The target is an HTH lysR-type domain-containing protein from Pseudomonadota.

Target sequence: MRRTFNELYAFTVVARHRSFTSAAAHLGMSQSALSQTVKNLEENLGVRLLTRSTRSVSPTEAGERLLSRLGPQFDEMEDALEALNSDR

Starting minibinder sequence: SEEEEKEEEIEEIEELFEEIDDLIEELRRAGKNSPDVIAVDAFVDWNQEVFSELAGSKPIRRAIIRNLRVFLEMLREVRAQ

Predicted structure:
């Protein structure tokens, strides 16, 4: 389950950046490792989440739906965790 | 009181986890293990890990409650399909 969670997080970063290069830099990963991570997620879910062309990366309809539903929930938890660290 | 509020929030979280677990199992038995169900299950497990370590933090409890309510709604939508 933790692998699937990490893969979902990586997907949200790629989808928001619309760029594997930018997302990889943000995550501290190589671009090839990030691309494989998203491919693994898509295989696990049985659905394409990103469309890729020579010029662009963008969410599919399924990717947009997943991003819109889960992205804000991840952000709320990260914000709460950051607030806890700030109170030290 | 602050202690009573904490106990109420913890009870709500535990009830939400139980309801979500039951619904995920129901959907899987019905052959509805869609991408949404798989993703929700992973996020719920993460919230459970956070809860097990940080239930003493009110911002954390509130974030978990908000997350779990959204996840429950997502699962109910899958059931209705």
């Amino acid at each position: 389950m933790r692998r699937t969670f990490n893969e979902l997080y990586a997907f949200t970063v790629v989808a928001r950046h619309r760029s594997f290069t930018s997302a990889a830099a943000h995550l501290g990963m190589s671009q090839s490792a990030l691309s494989q991570t998203v491919k693994n997620l898509e295989e696990n879910l049985g659905v394409r989440l990103l469309t890729r062309s020579t010029r662009s990366v963008s969410p599919t309809e399924a990717g947009e739906r997943l991003l819109s539903r889960l992205g804000p929930q991840f952000d709320e938890m990260e914000d709460a965790l950051e607030a806890l660290n700030s109170d030290r | 009181s602050e202690e009573e509020e904490k106990e109420e929030e913890i009870e709500e979280i535990e009830e939400l986890f139980e309801e979500i677990d039951d619904l995920i199992e129901e959907l899987r038995r019905a052959g509805k293990n869609s991408p949404d169900v798989i993703a929700v299950d992973a996020f719920v497990d993460w919230n459970q890990e956070v809860f097990s370590e940080l239930a003493g933090s009110k911002p954390i409890r509130r974030a978990i409650i908000r997350n779990l309510r959204v996840f429950l709604e997502m699962l109910r939508e899958v059931r209705a399909q």

All structures and effects on binding described here were computed, and none has been tested by experiment.

The first variant, Leu54Asn/Asn67Thr, ranked far higher than the starting design and became the parent. In binder helix 3, Asn67 had rested against target Gln73; threonine kept that contact and added a hydrogen bond. Position 54, in helix 2, met target Leu84 before and after. Nearby, binder Phe43 and Ile64 gained target Met77 and binder Trp46 reached target Leu81, while a few other contacts lapsed. The hydrogen bond and repacking may both have helped, but neither mutation was tested alone.

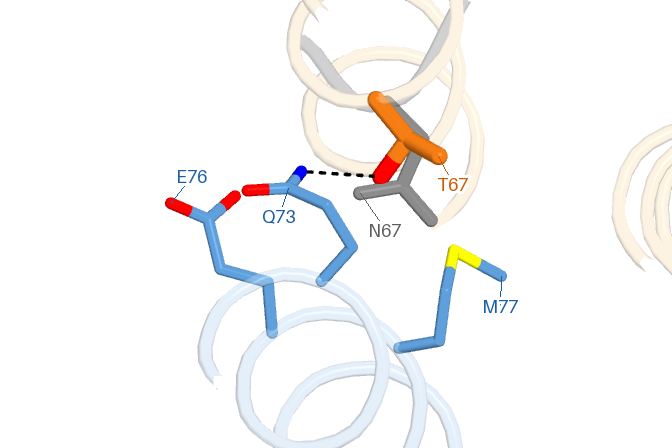
Asn67Thr beside target Gln73, Glu76 and Met77, with the old side chain gray, the new one orange and target residues blue. In every panel, a dashed line is a polar contact in that particular model; the text follows the consensus of the predictions, so the two can differ.

Pro35Ala left the ranking essentially unchanged, and the parent was kept. This helix 2 proline lay against target Leu45 and Val47, whereas alanine reached only Leu45, suggesting that the Val47 contact was dispensable.

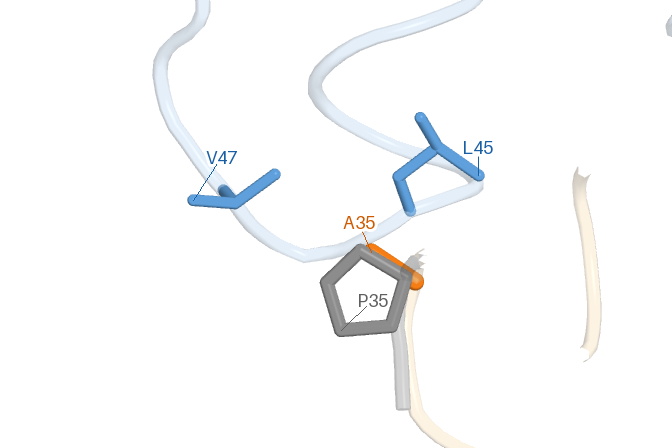
Pro35Ala with target Leu45 and Val47.

Ile38Phe/Ala39Gly was predicted to weaken binding greatly. Phenylalanine met target Leu45 just as isoleucine had, but glycine only grazed target Leu8, where the alanine methyl had been seated. Glycine also tends to destabilize helices, making it a plausible culprit, although the bulkier ring at 38 could share the blame.

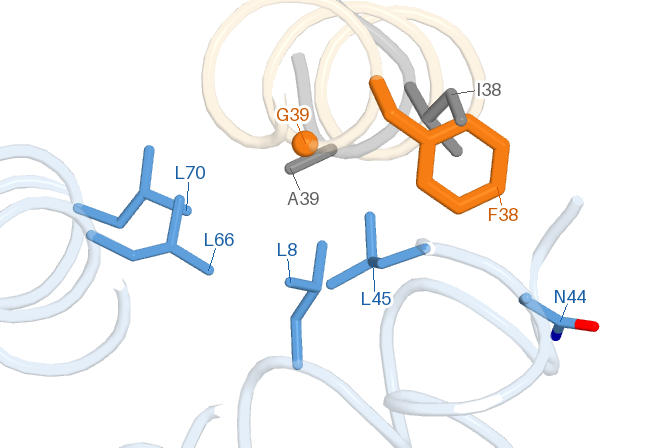
Ile38Phe/Ala39Gly near target Leu8, Asn44 and Leu45.

The calculation strongly disfavored Ala39Phe/Gln81Tyr. The ring at 39 gave up target Leu8 for Leu45, Leu49, Ala62 and Leu66, and binder Phe43 came away from target Gln73 and Met77. Position 81, at the binder's tail, made no lasting contact in either form. The ring probably found its new partners at the expense of the fit further along helix 2.

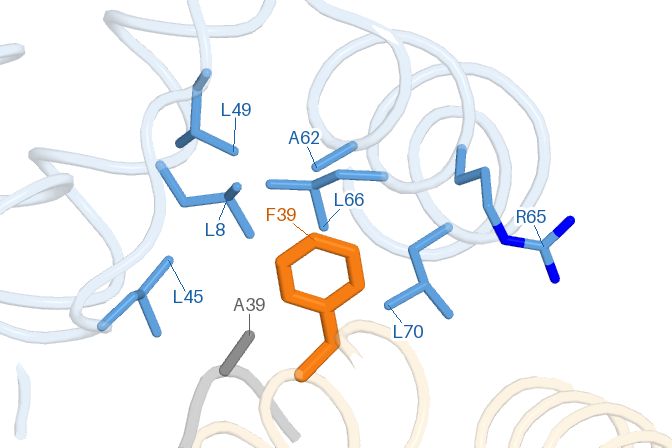
Ala39Phe among target Leu8, Leu45, Leu49, Ala62 and Leu66.

Ile60Val ranked level with the parent and was not adopted. In helix 3, isoleucine spanned target Ala80 and Leu81; valine, a carbon smaller, held only Ala80. A compact branched side chain apparently sufficed here.

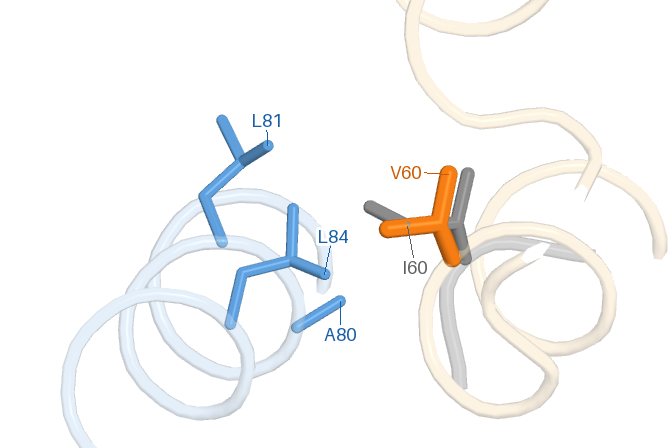
Ile60Val with target Ala80, Leu81 and Leu84.

Pro35Lys/Asp36Phe was far inferior by the score. Lysine retained target Leu45 but lost Val47. Binder Asp36 had skirted target Arg65 and Leu66, and its replacement leaned on target Arg69. Adding a positive charge and removing a negative one near these arginines may have been costly, though the two effects could not be separated.

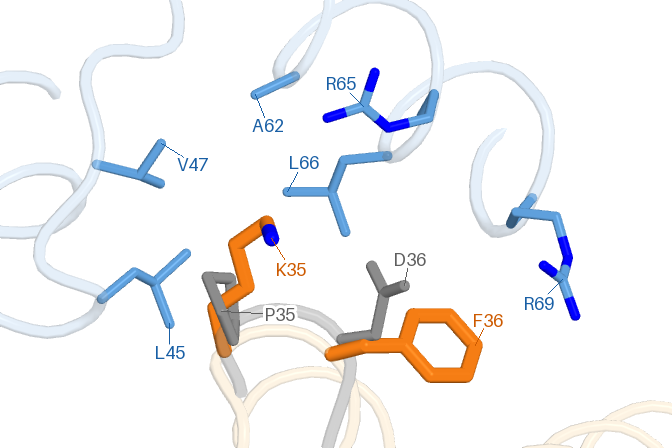
Pro35Lys/Asp36Phe near target Leu45, Val47, Arg65 and Arg69.

Asn47Tyr/Val50Ala ranked lower than the parent. Binder Asn47 had only brushed target Met77, and tyrosine, for all its size, did little more against target Gln73 and Met77. Alanine at 50 lost the valine's hold on Met77, as did binder Ile64. Poorer coverage of this methionine seemed a likely cost of the pair.

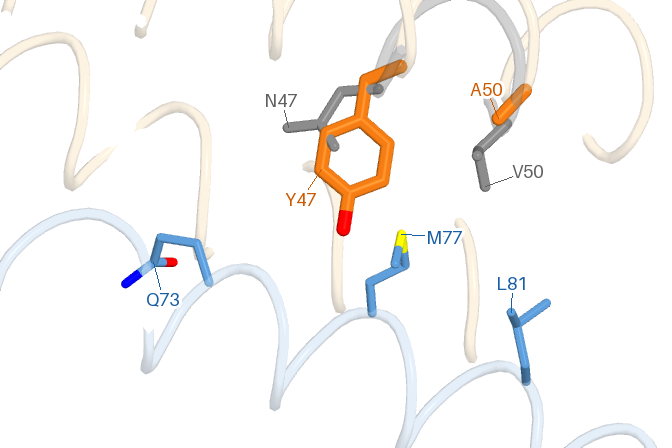
Asn47Tyr/Val50Ala with target Gln73, Met77 and Leu81.

Phe71Asn made no appreciable difference to predicted binding, so the parent stood. The helix 3 ring had lain on target Leu70 and Gln73. Asparagine instead hydrogen-bonded to Gln73, while binder Thr67 lost its own bond to that residue, so one polar partner was effectively traded for another.

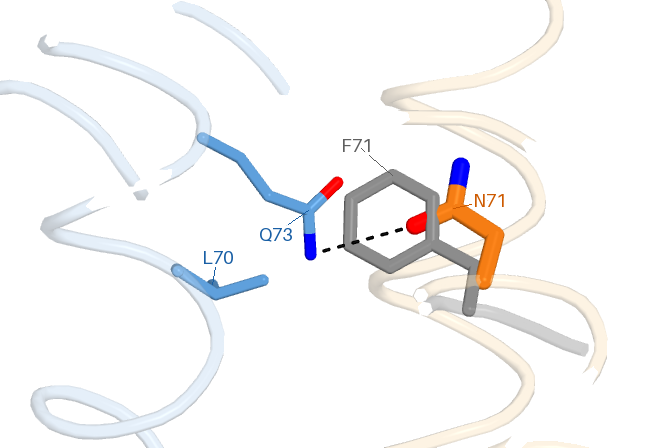
Phe71Asn beside target Leu70 and Gln73.

Phe43Trp was disfavored by the calculation. From the middle of helix 2, phenylalanine contacted target Phe5, Gln73, Phe74 and Met77. Tryptophan exchanged Met77 for target Leu70, and binder Val50, Ile64 and Phe71 also lost contacts with Met77 or Gln73. The larger ring may have unsettled the packing around it.

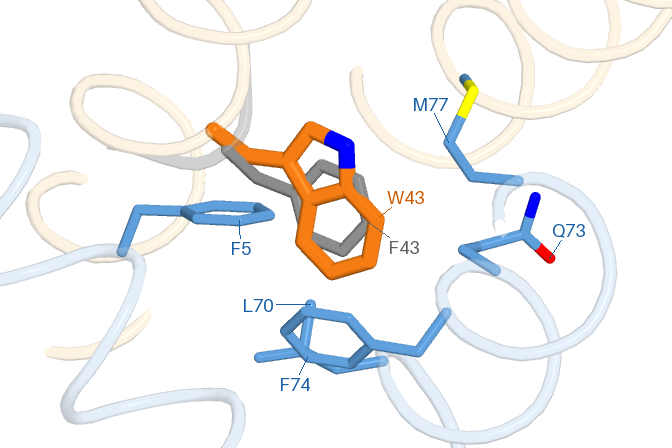
Phe43Trp among target Phe5, Leu70, Gln73, Phe74 and Met77.

Pro35Ser was predicted to weaken binding. Serine kept target Leu45 and lost Val47, as the tolerated alanine had, so that loss could hardly explain the result. Its polar hydroxyl may have suited this hydrophobic patch less well; binder Val50 also slipped off target Met77.

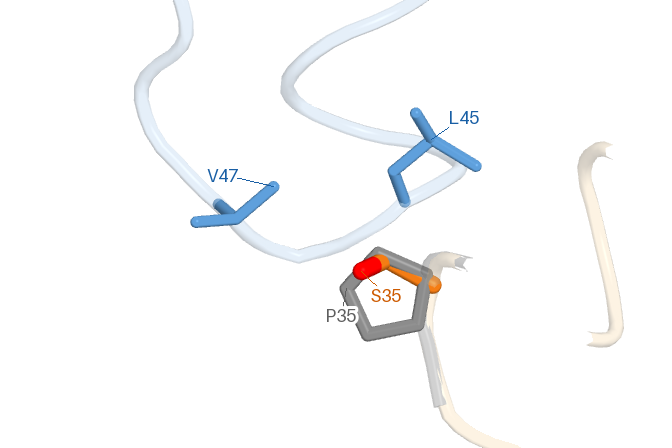
Pro35Ser with target Leu45 and Val47.

Pro35Leu also ranked lower. Leucine preserved the contacts with target Leu45 and Val47 and added Leu66, so the contacts offered no explanation. Taken with alanine and serine, it suggested a preference for a side chain both small and nonpolar.

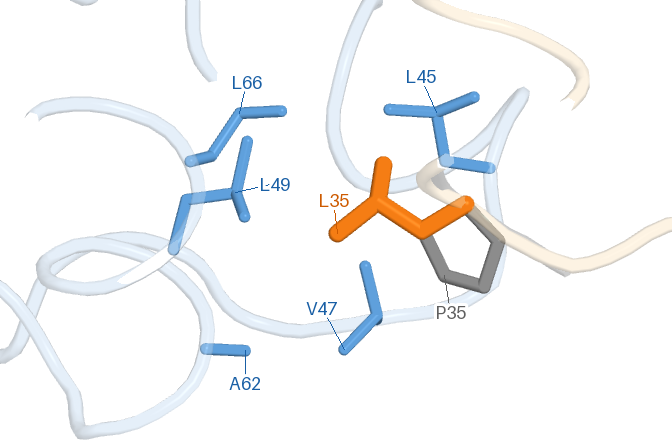
Pro35Leu near target Leu45, Val47 and Leu66.

With Ala42Leu, the ranking fell sharply. Alanine sat against target Thr4, whereas leucine reached target Leu8. Binder Ala39 then lost Leu8, and binder Phe43 lost target Phe5 and Met77. Helix 2 probably ran too close to the target here to take extra bulk without dislodging its neighboring contacts.

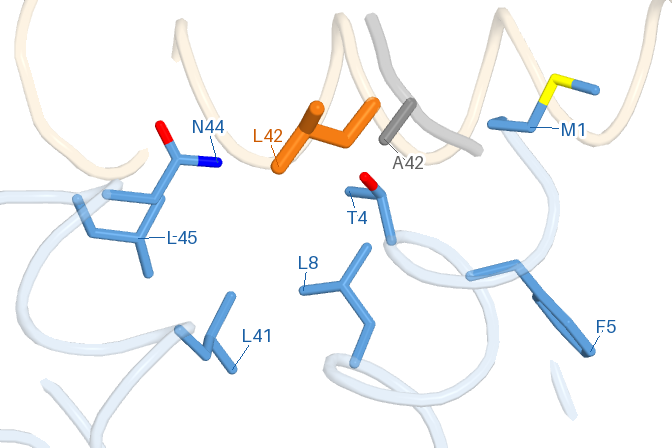
Ala42Leu among target Met1, Thr4, Phe5 and Leu8.

Phe43Tyr proved inferior by the score. Tyrosine stayed on target Phe5, Gln73 and Phe74 and hydrogen-bonded to the backbone of the latter two, but lost Met77. Burying a hydroxyl means stripping away its water, a cost the new bonds may not have repaid. Like tryptophan, it added size and polarity where a plain phenyl ring seemed to fit.

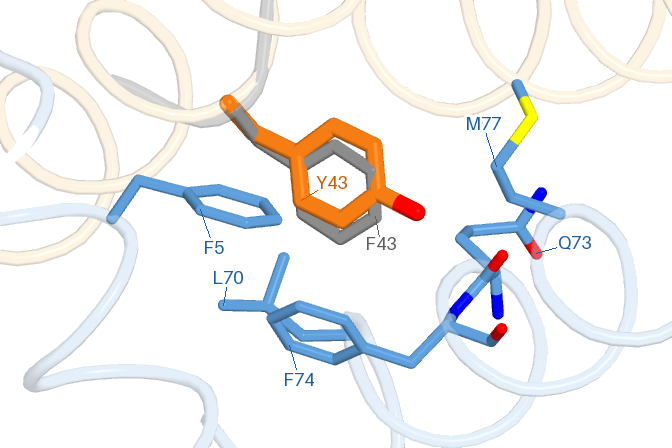
Phe43Tyr with target Phe5, Gln73, Phe74 and Met77.

Ile60Trp was heavily disfavored by the calculation. The indole left target Ala80 and Leu81 for Met77. Binder Trp46 lost both Met77 and Leu81, and binder Val50 lost Met77. Since valine had been tolerated, the likely problem was excess bulk intruding on surface that helix 2 already covered.

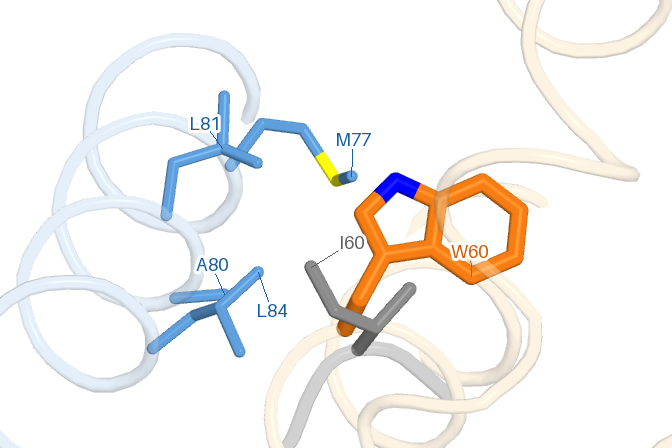
Ile60Trp near target Met77, Ala80, Leu81 and Leu84.

Glu49Phe/Ala63Leu ranked far below the parent. In helix 2, the glutamate's salt bridge to target Arg2 disappeared, and phenylalanine found no stable partner. In helix 3, leucine pressed onto target Glu76 and Met77, which alanine had only skimmed, while binder Phe43 and Ile64 lost Met77. The missing charge pair, crowding at the methionine, or both could have been responsible.

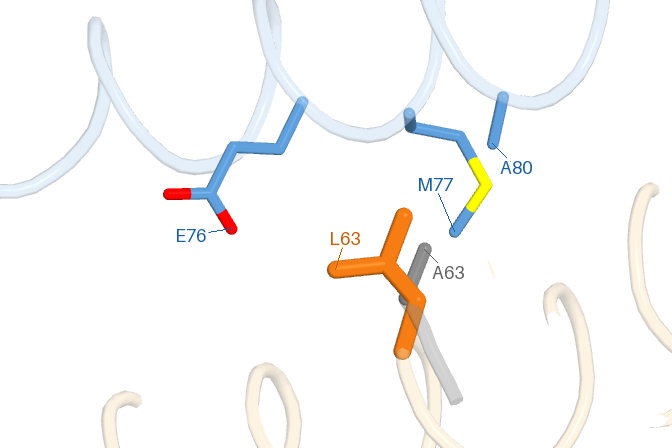
Ala63Leu beside target Glu76, Met77 and Ala80.

Asn47Leu was predicted to strengthen binding and became the new parent. Where the polar amide had made only glancing contact with target Met77, leucine packed against it, although binder Val50 gave up its own contact there. Leucine is a good helix former and a natural partner for methionine's nonpolar side chain, and both properties may have contributed.

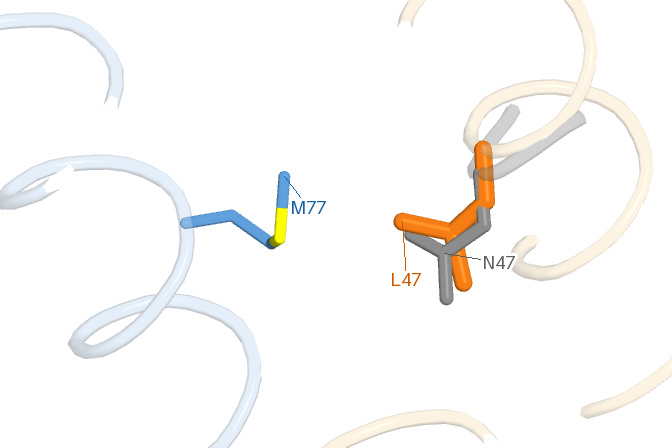
Asn47Leu with target Met77.

On this parent, Asn54His was neutral by the score and was not retained. Histidine settled against target Leu84, which asparagine scarcely reached, but fuller contact at this edge of the interface brought no evident benefit.

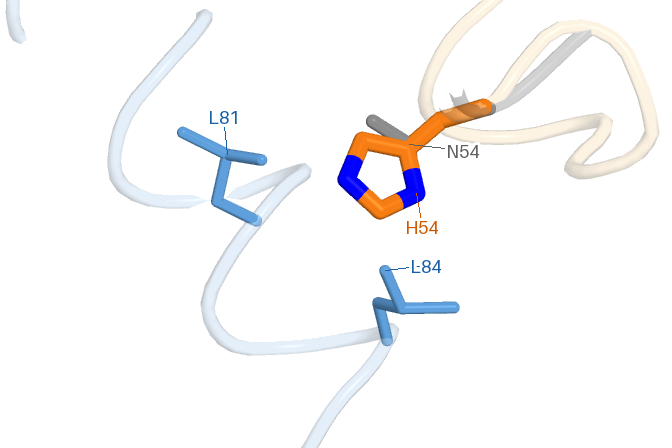
Asn54His near target Leu81 and Leu84.

Asp41Val ranked about the same as the parent, which stayed in place. Valine turned the aspartate's marginal contact with target Met1 into hydrophobic packing. A chain's first residue is often mobile, which might explain why this counted for so little.

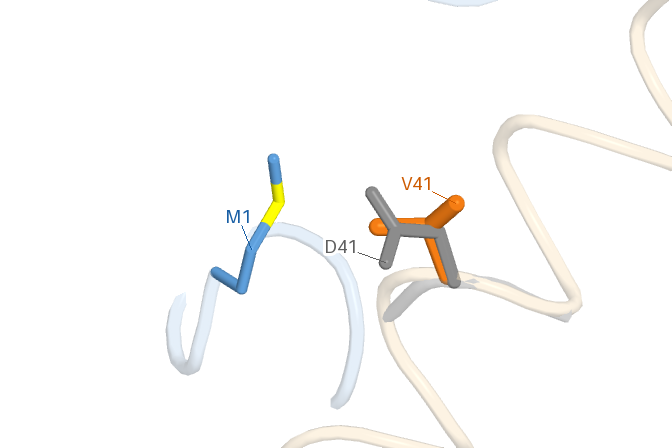
Asp41Val beside target Met1.

The best design overall carried Asn47Leu/Leu54Asn/Asn67Thr. It ranked far higher than the start, and its interface was predicted with confidence.

Final sequence: SEEEEKEEEIEEIEELFEEIDDLIEELRRAGKNSPDVIAVDAFVDWLQEVFSENAGSKPIRRAIIRTLRVFLEMLREVRAQ

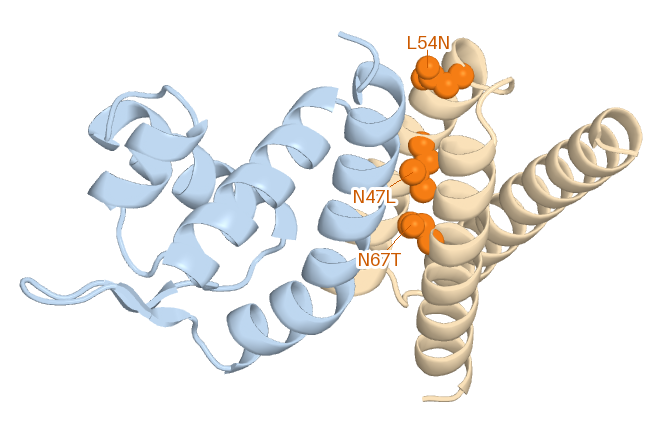
The final complex, with the target pale blue, the binder pale orange and the side chains that differ from the start as orange spheres.

The predictions favored a binder that covered the target's hydrophobic surface around Phe5, Phe74, Met77 and Leu81 with closely fitted side chains. On the binder, that meant Phe43, Trp46 and Leu47 from helix 2, joined from helix 3 by Ile64 and a compact branched residue at 60. Small nonpolar residues were preferred near the start of helix 2: proline or alanine at 35, and alanine at 39 and 42. Around this core, the favored design had a hydrogen bond from binder Thr67 to target Gln73, and salt bridges from binder Glu49, Arg66 and Glu77 to target Arg2, Glu76 and Arg69, respectively. Binder positions 41, 54 and 71 accepted the single substitutions tried without gain.

The calculation argued against extra bulk at binder positions 42 and 60, larger or more polar rings at 43, and serine or leucine at 35. Replacing binder Ala39 or Glu49 also looked unfavorable, though only paired mutations tested this. Added contact did not reliably raise the ranking; the clearest gain from a single mutation came from putting an aliphatic side chain in place of a polar one facing target Met77.